The target is a ferritin-like domain-containing protein from the Bacteroidota/Chlorobiota group, possibly one domain of a longer chain. The site lies on its helices, where charged and nonpolar side chains mingle.

Target sequence: MKKSASKAGNGGAKSSEDDHNSKLQKLFTDELKDIYWAEKALVKAIPKMIKKATSEELIQALESHLAETEEHVNRVEEVFAELGLEPRTKKCEAMEGLIAEAESVMKDAEDGVMLDAGIIASAQKVEHYEIASYGTLRTFAQTLGLKGAVELLEQTLTEEKAADEKLTEVAESSINMQAANEE

The starting design, a 73-residue minibinder: QPLPLSGASAEELRAIREFYILFEIFDENGDGYLSEEDFEALIVLAQRRGNFSPEYARAILERVQEDLRRAAQ

Predicted complex (target, then binder):
């Protein structure tokens, strides 16, 4: 029977749901432009952190994350392609602020362990912003039924969570080393 | 001494192409110019990622910069 064909007869009766999906897709697209800007800005910021960092463990974590961030830029472009849209940026005020704070720390701090601690702190704030952002984008894509976009966004979300965990490990190793040296 | 780009191995050429991509992200306005700070950061990354000598890394990045500046004209 026609239970699965509940749309029998009138596409016009669905315009209010189409209006909400259009508004949600606009919000999704705007936030996608925002994170696209943010990822490109991070590709510029991370090498500056690597240059300033002194702990090899921190440098390796930042290098690994830079490679991932380059992939994240490409993956956001893939999400735009899934939507049939050209990739475009929208300035991310939050990430601009986080990068400016990181740059201030790197300019003001003396070299060495204190500089590394400041870099880790700044980098973790960045990761938590990205975890929140990609979590939101994934949820919007799920609501919109965009399966390809969901898969791409989930992959990046997983990678950002792993990057945050790695920075926590590096921070805890540095704290332990400092405590041992002060005995 | 740094090797000329025309003599690079396939693996070296692959790494060099990755640096072209990265340089283009840094060069926001597309004029083929990076600040000294940006340039030095990329040299450090090239040494670590590509296992290049500092001299070779600089030569690669100076060539990338020159190529991109020409393309911008």
């Amino acid at each position: 029977m026609k239970k699965s064909a509940s749309k029998a007869g009138n596409g016009g009766a669905k315009s209010s749901e189409d209006d909400h999906n259009s508004k949600l897709q606009k919000l999704f697209t705007d936030e996608l432009k925002d994170i696209y800007w943010a990822e490109k800005a991070l590709v510029k910021a991370i090498p500056k952190m690597i240059k300033k960092a002194t702990s090899e463990e921190l440098i390796q974590a930042l290098e690994s994350h830079l490679a991932e961030t380059e992939e994240h830029v490409n993956r956001v472009e893939e999400v735009f392609a899934e939507l049939g849209l050209e990739p475009r940026t929208k300035k991310c005020e939050a990430m601009e602020g986080l990068i400016a704070e990181a740059e201030s720390v790197m300019k003001d701090a003396e070299d060495g362990v204190m500089l590394d601690a400041g870099i880790i702190a700044s980098a973790q704030k960045v990761e938590h912003y990205e975890i929140a952002s990609y979590g939101t984008l994934r949820t919007f894509a799920q609501t919109l039924g965009l399966k390809g976009a969901v898969e791409l966004l989930e992959q990046t979300l997983t990678e950002e969570k792993a990057a945050d965990e790695k920075l926590t490990e590096v921070a805890e190793s540095s704290i332990n080393m400092q405590a041992a040296n002060e005995e | 001494q740094p090797l000329p780009l025309s003599g690079a191995s396939a693996e070296e050429l692959r790494a060099i192409r990755e640096f072209y991509i990265l340089f283009e992200i840094f060069d926001e306005n597309g004029d083929g110019y990076l600040s000294e700070e940006d340039f030095e950061a990329l040299i450090v990354l090239a040494q670590r990622r590509g296992n290049f000598s500092p001299e070779y890394a600089r030569a690669i990045l100076e060539r990338v910069q020159e190529d991109l500046r020409r393309a911008a004209q």

All structures and binding effects here are computed, not measured, and may be mistaken. Each round edits the reference, the best design so far. At first this is the starting design, whose placement on the target is uncertain.

## Round 1: L22I

Does L22I, in the binder's first helix, improve predicted binding? No; it is neither better nor worse. Isoleucine moves the side chain's branch closer to the backbone, but neither version sits reliably on the target, so contacts cannot be compared.

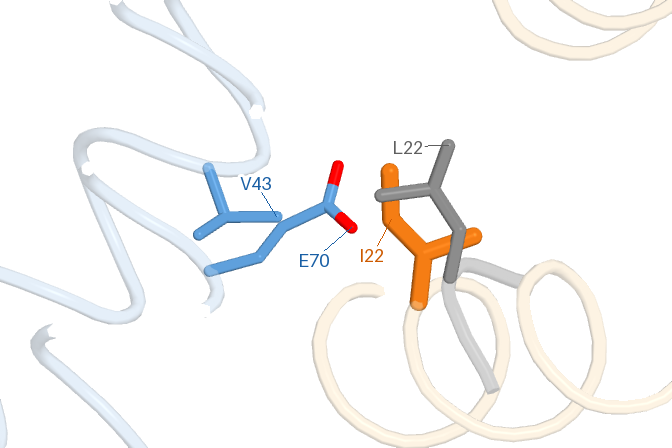
L22I near target V43 and E70, with the old side chain in gray, the new in orange and target residues in blue. Each close-up shows one of several predicted models, with close polar atoms joined by dashes; a bond that most other predictions lack is treated as absent in the text.

## Round 2: R49H

Is predicted binding preserved with R49H, in the binder's second helix? No, it is reduced. Histidine is shorter than arginine and mostly uncharged, but with both placements uncertain, no particular contact explains the decline.

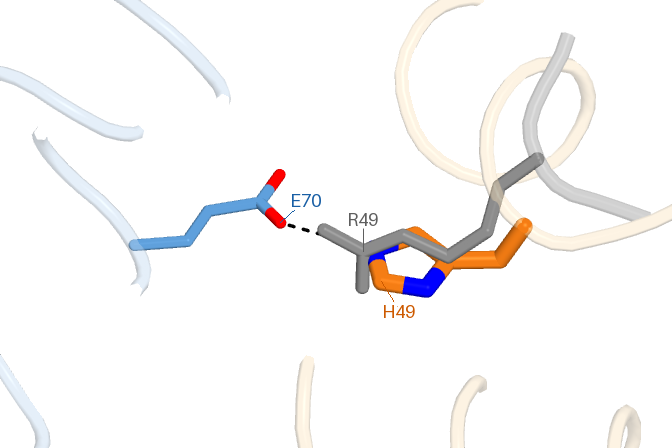
R49H near target E70, with the old binder laid onto the new pose.

## Round 3: I21R

How does I21R, in the first helix, look for binding? Promising: predicted binding improves. The binder now has a credible position, with R21 forming a hydrogen bond to target N74 and a salt bridge with target E77. Isoleucine can make neither, so the long, positive side chain plausibly anchors the helix. I21R enters the reference.

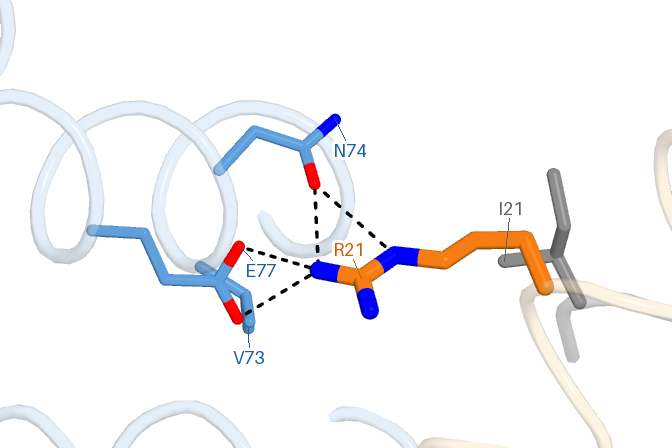
I21R with target V73, N74 and E77.

## Round 4: I25V

Does I25V strengthen binding? No, the prediction is weaker. I25, in the first helix, rests against target K40 and V43, and with valine the binder's placement becomes uncertain again. Valine is just one carbon smaller, which suggests that this patch needs isoleucine's full reach.

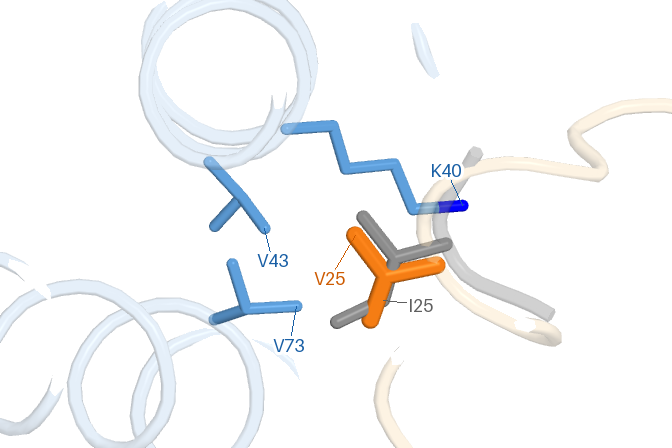
I25V with target K40, V43 and V73.

## Round 5: R49K

Does R49K push predicted affinity up or down? Neither, it seems. R49 forms a salt bridge with target E70, whereas lysine finds no lasting partner. That particular bridge appears dispensable, at least when the positive charge remains. The reference keeps arginine.

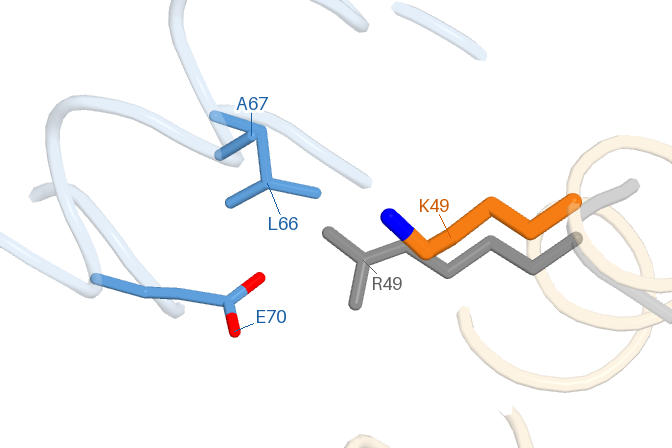
R49K with target L66, A67 and E70.

## Round 6: F26M

Is F26M, in the first helix, an improvement? Yes, a large predicted one. Methionine touches target V43 and K44, just as phenylalanine does. Elsewhere, binder D38 gains contact with target K44 and binder A41 with target K48, while binder E37 loses its salt bridge to K48. A flexible chain in place of a rigid ring may let the second helix settle closer. F26M is carried forward.

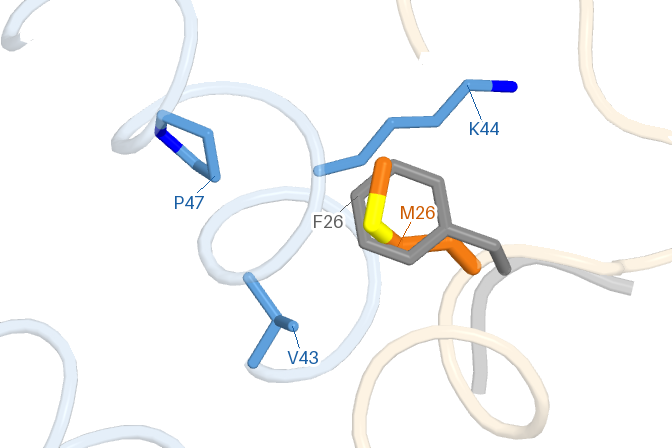
F26M with target V43, K44 and P47.

## Round 7: R49Y

Is predicted binding preserved with R49Y? No, it falls. Tyrosine gives up the salt bridge to target E70 and only grazes target E63 and L66. Binder E37 regains its bridge to target K48 and binder L45 meets target I50, but binder D38 loses contact with target K44. Since lysine is tolerated and histidine and tyrosine are not, a flexible positive chain probably suits this acidic neighbourhood better than a ring.

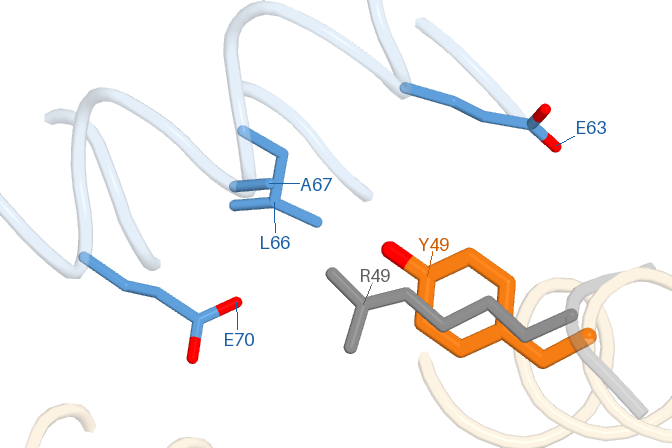
R49Y with target E63, L66, A67 and E70.

## Round 8: L22Y

How does L22Y look for binding? Poor; predicted binding deteriorates. Leucine lies against target E70, and tyrosine reaches L66 as well. Binder R21 picks up contact and a salt bridge with E70, binder R49 loses its own bridge there, and binder E37 pairs with target K48. The bulky ring may disturb the fit around E70 despite the added contacts.

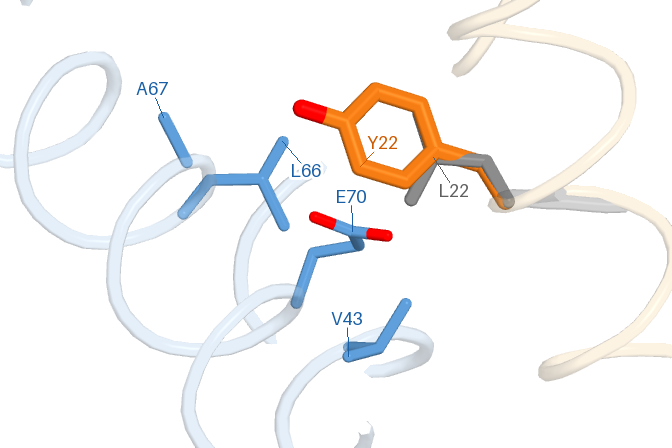
L22Y with target V43, L66, A67 and E70.

## Round 9: M26E

Does M26E strengthen binding? No, it is predicted to be far weaker. Glutamate keeps the contact with target K44 but loses V43. A nearby lysine might seem to invite an acid, yet no salt bridge appears. The likely cost is trading nonpolar packing for a charge that prefers water.

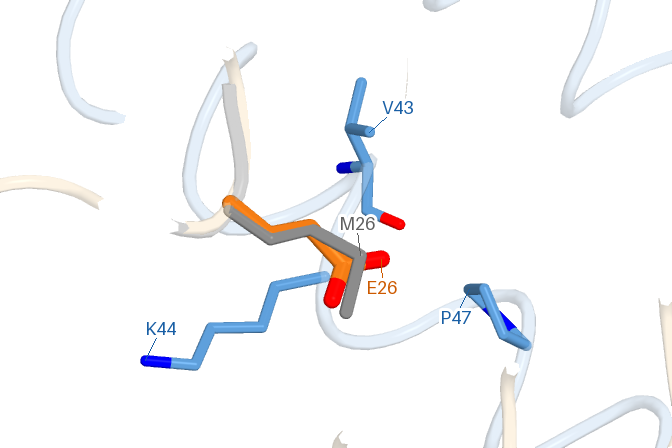
M26E with target V43, K44 and P47.

## Round 10: E37D

Which way does E37D, in the second helix, move predicted affinity? Neither way, it seems. Glutamate touches target K48, while the shorter aspartate keeps the charge but makes no consistent contact. The interaction probably contributes little, and E37 stays.

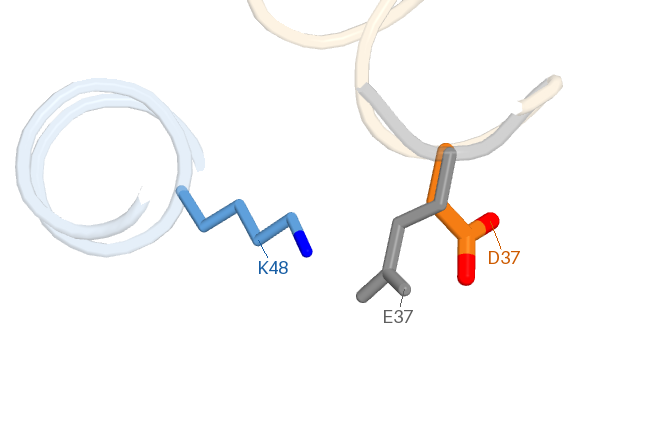
E37D with target K48.

## Round 11: L22I

Does L22I improve on the present reference, which carries I21R+F26M? Yes, predicted binding improves. Both residues lie against target E70, so the contacts do not explain the gain. The same edit makes no clear difference in round 1, suggesting that its shape matters only once the binder is well seated. L22I joins the reference.

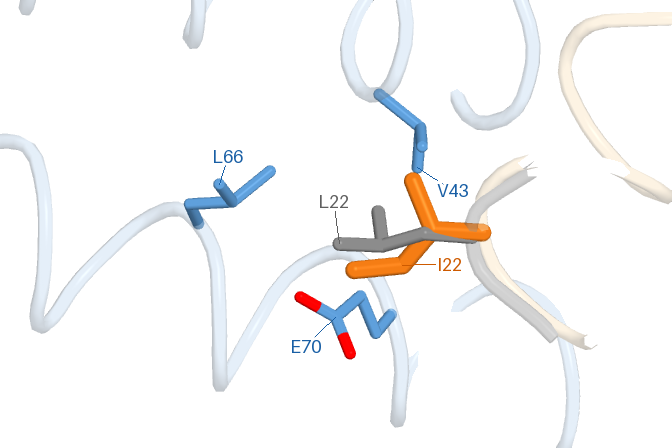
L22I with target V43, L66 and E70.

## Round 12: E37R

Is predicted binding preserved with E37R? No, it is reduced. Arginine still touches target K48 and adds a salt bridge to target E103, but it also brings a positive charge close to that lysine. Repulsion may outweigh the new bridge, which fits the tolerance for acidic aspartate here.

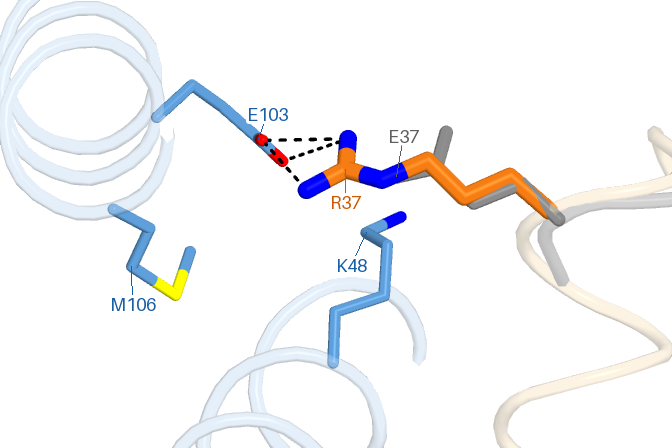
E37R with target K48, E103 and M106.

## Round 13: R21N

How does R21N look for binding? Unfavorable, with predicted binding falling. The hydrogen bond to target N74 and the salt bridge to E77 both vanish, and nothing steady replaces them. Asparagine is polar, but it lacks the charge and probably the reach for these partners.

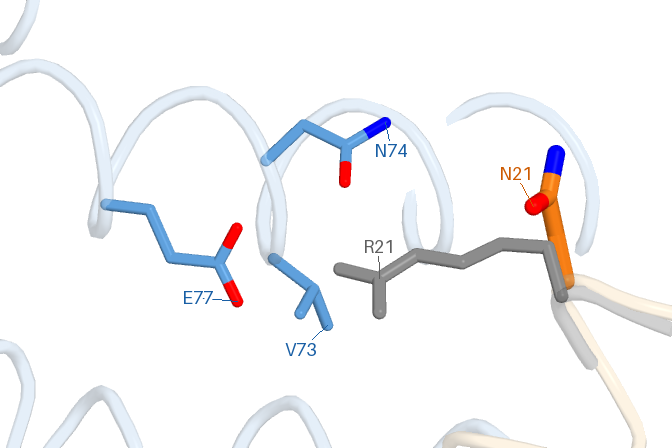
R21N with target V73, N74 and E77.

## Round 14: A41E

Does A41E, in the second helix, strengthen binding? No, the prediction is much weaker. Alanine fits against target P47 and K48, while glutamate touches only K48. Its binder neighbours suffer too: E37 loses contact with K48, D38 loses its salt bridge to K48, and L42 leaves P47. The larger, charged side chain seems to wedge the helix away from the target.

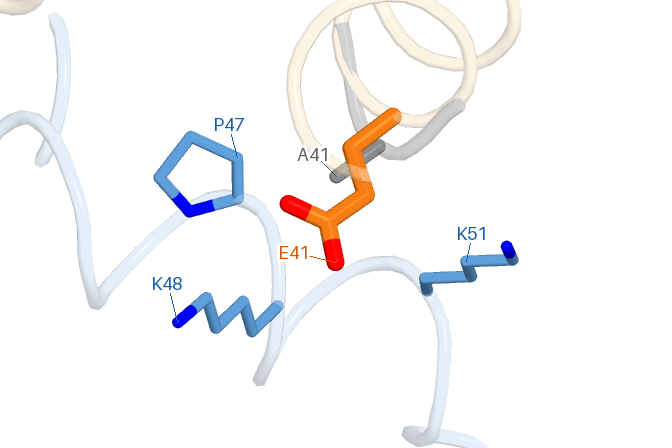
A41E with target P47, K48 and K51.

## Round 15: R21E

Does R21E send predicted affinity up or down? Down. Glutamate loses arginine's links to target N74 and E77 and sits near the like charge of target E70. Binder E37 gains a salt bridge to target K48, apparently too little to compensate. With isoleucine and asparagine also trailing arginine, this position seems to need a long, positive side chain.

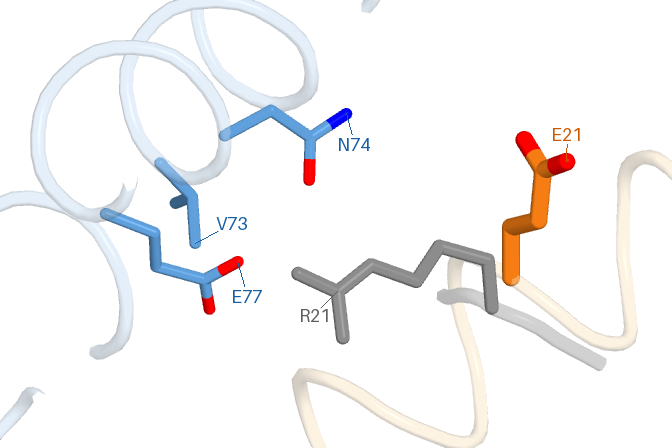
R21E with target V73, N74 and E77.

## Round 16: I22G

Is I22G an improvement? No, it is a large predicted regression. Isoleucine rests on target E70, and with glycine the binder no longer has a dependable placement. Removing the side chain probably leaves a gap, and glycine's flexibility may also loosen the first helix.

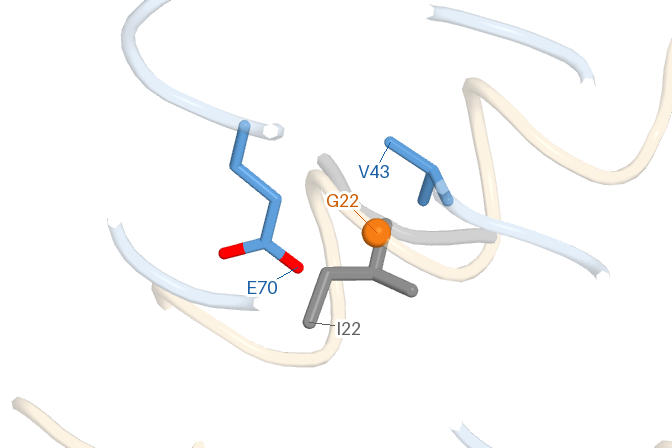
I22G with target V43 and E70.

## What the target wants

The best design carries I21R+L22I+F26M. It is predicted to bind far better than the starting design, and its interface is modelled with confidence.

Final sequence: QPLPLSGASAEELRAIREFYRIFEIMDENGDGYLSEEDFEALIVLAQRRGNFSPEYARAILERVQEDLRRAAQ

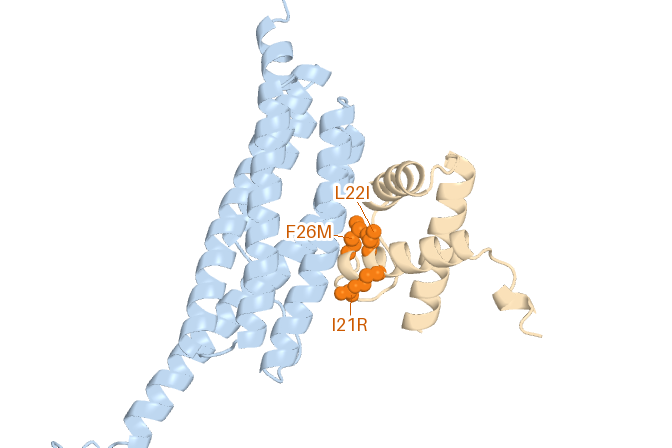
The whole final complex, with the target in pale blue, the binder in pale orange and the side chains that differ from the start as orange spheres.

On the binder's first helix, the predictions favor arginine at 21, reaching target N74 and E77, followed by medium-sized nonpolar side chains. These are isoleucine at 22 against target E70, isoleucine at 25 against K40, V43 and V73, and methionine at 26 against V43 and K44.

On the second helix, they favor small alanine at 41, close to target P47 and K48. Position 37 accepts either acid, and position 49 accepts arginine or lysine. Other contacts appear in the model but are untested by edits: binder D38 forms salt bridges with target K44 and K48, and binder R48 with target E56 and E63, while binder L42, V44 and L45 meet target P47, K51 and L66, respectively. Binder E18, also untested, remains near the like charge of target E70.

The predictions argue against rings at binder positions 22, 26 and 49, shrinking 22 or 25, shortening or reversing the charged side chain at 21, and placing arginine at 37. They also strongly disfavor glutamate at 26 or 41, where close nonpolar fit appears to matter more than the attraction of a nearby target lysine.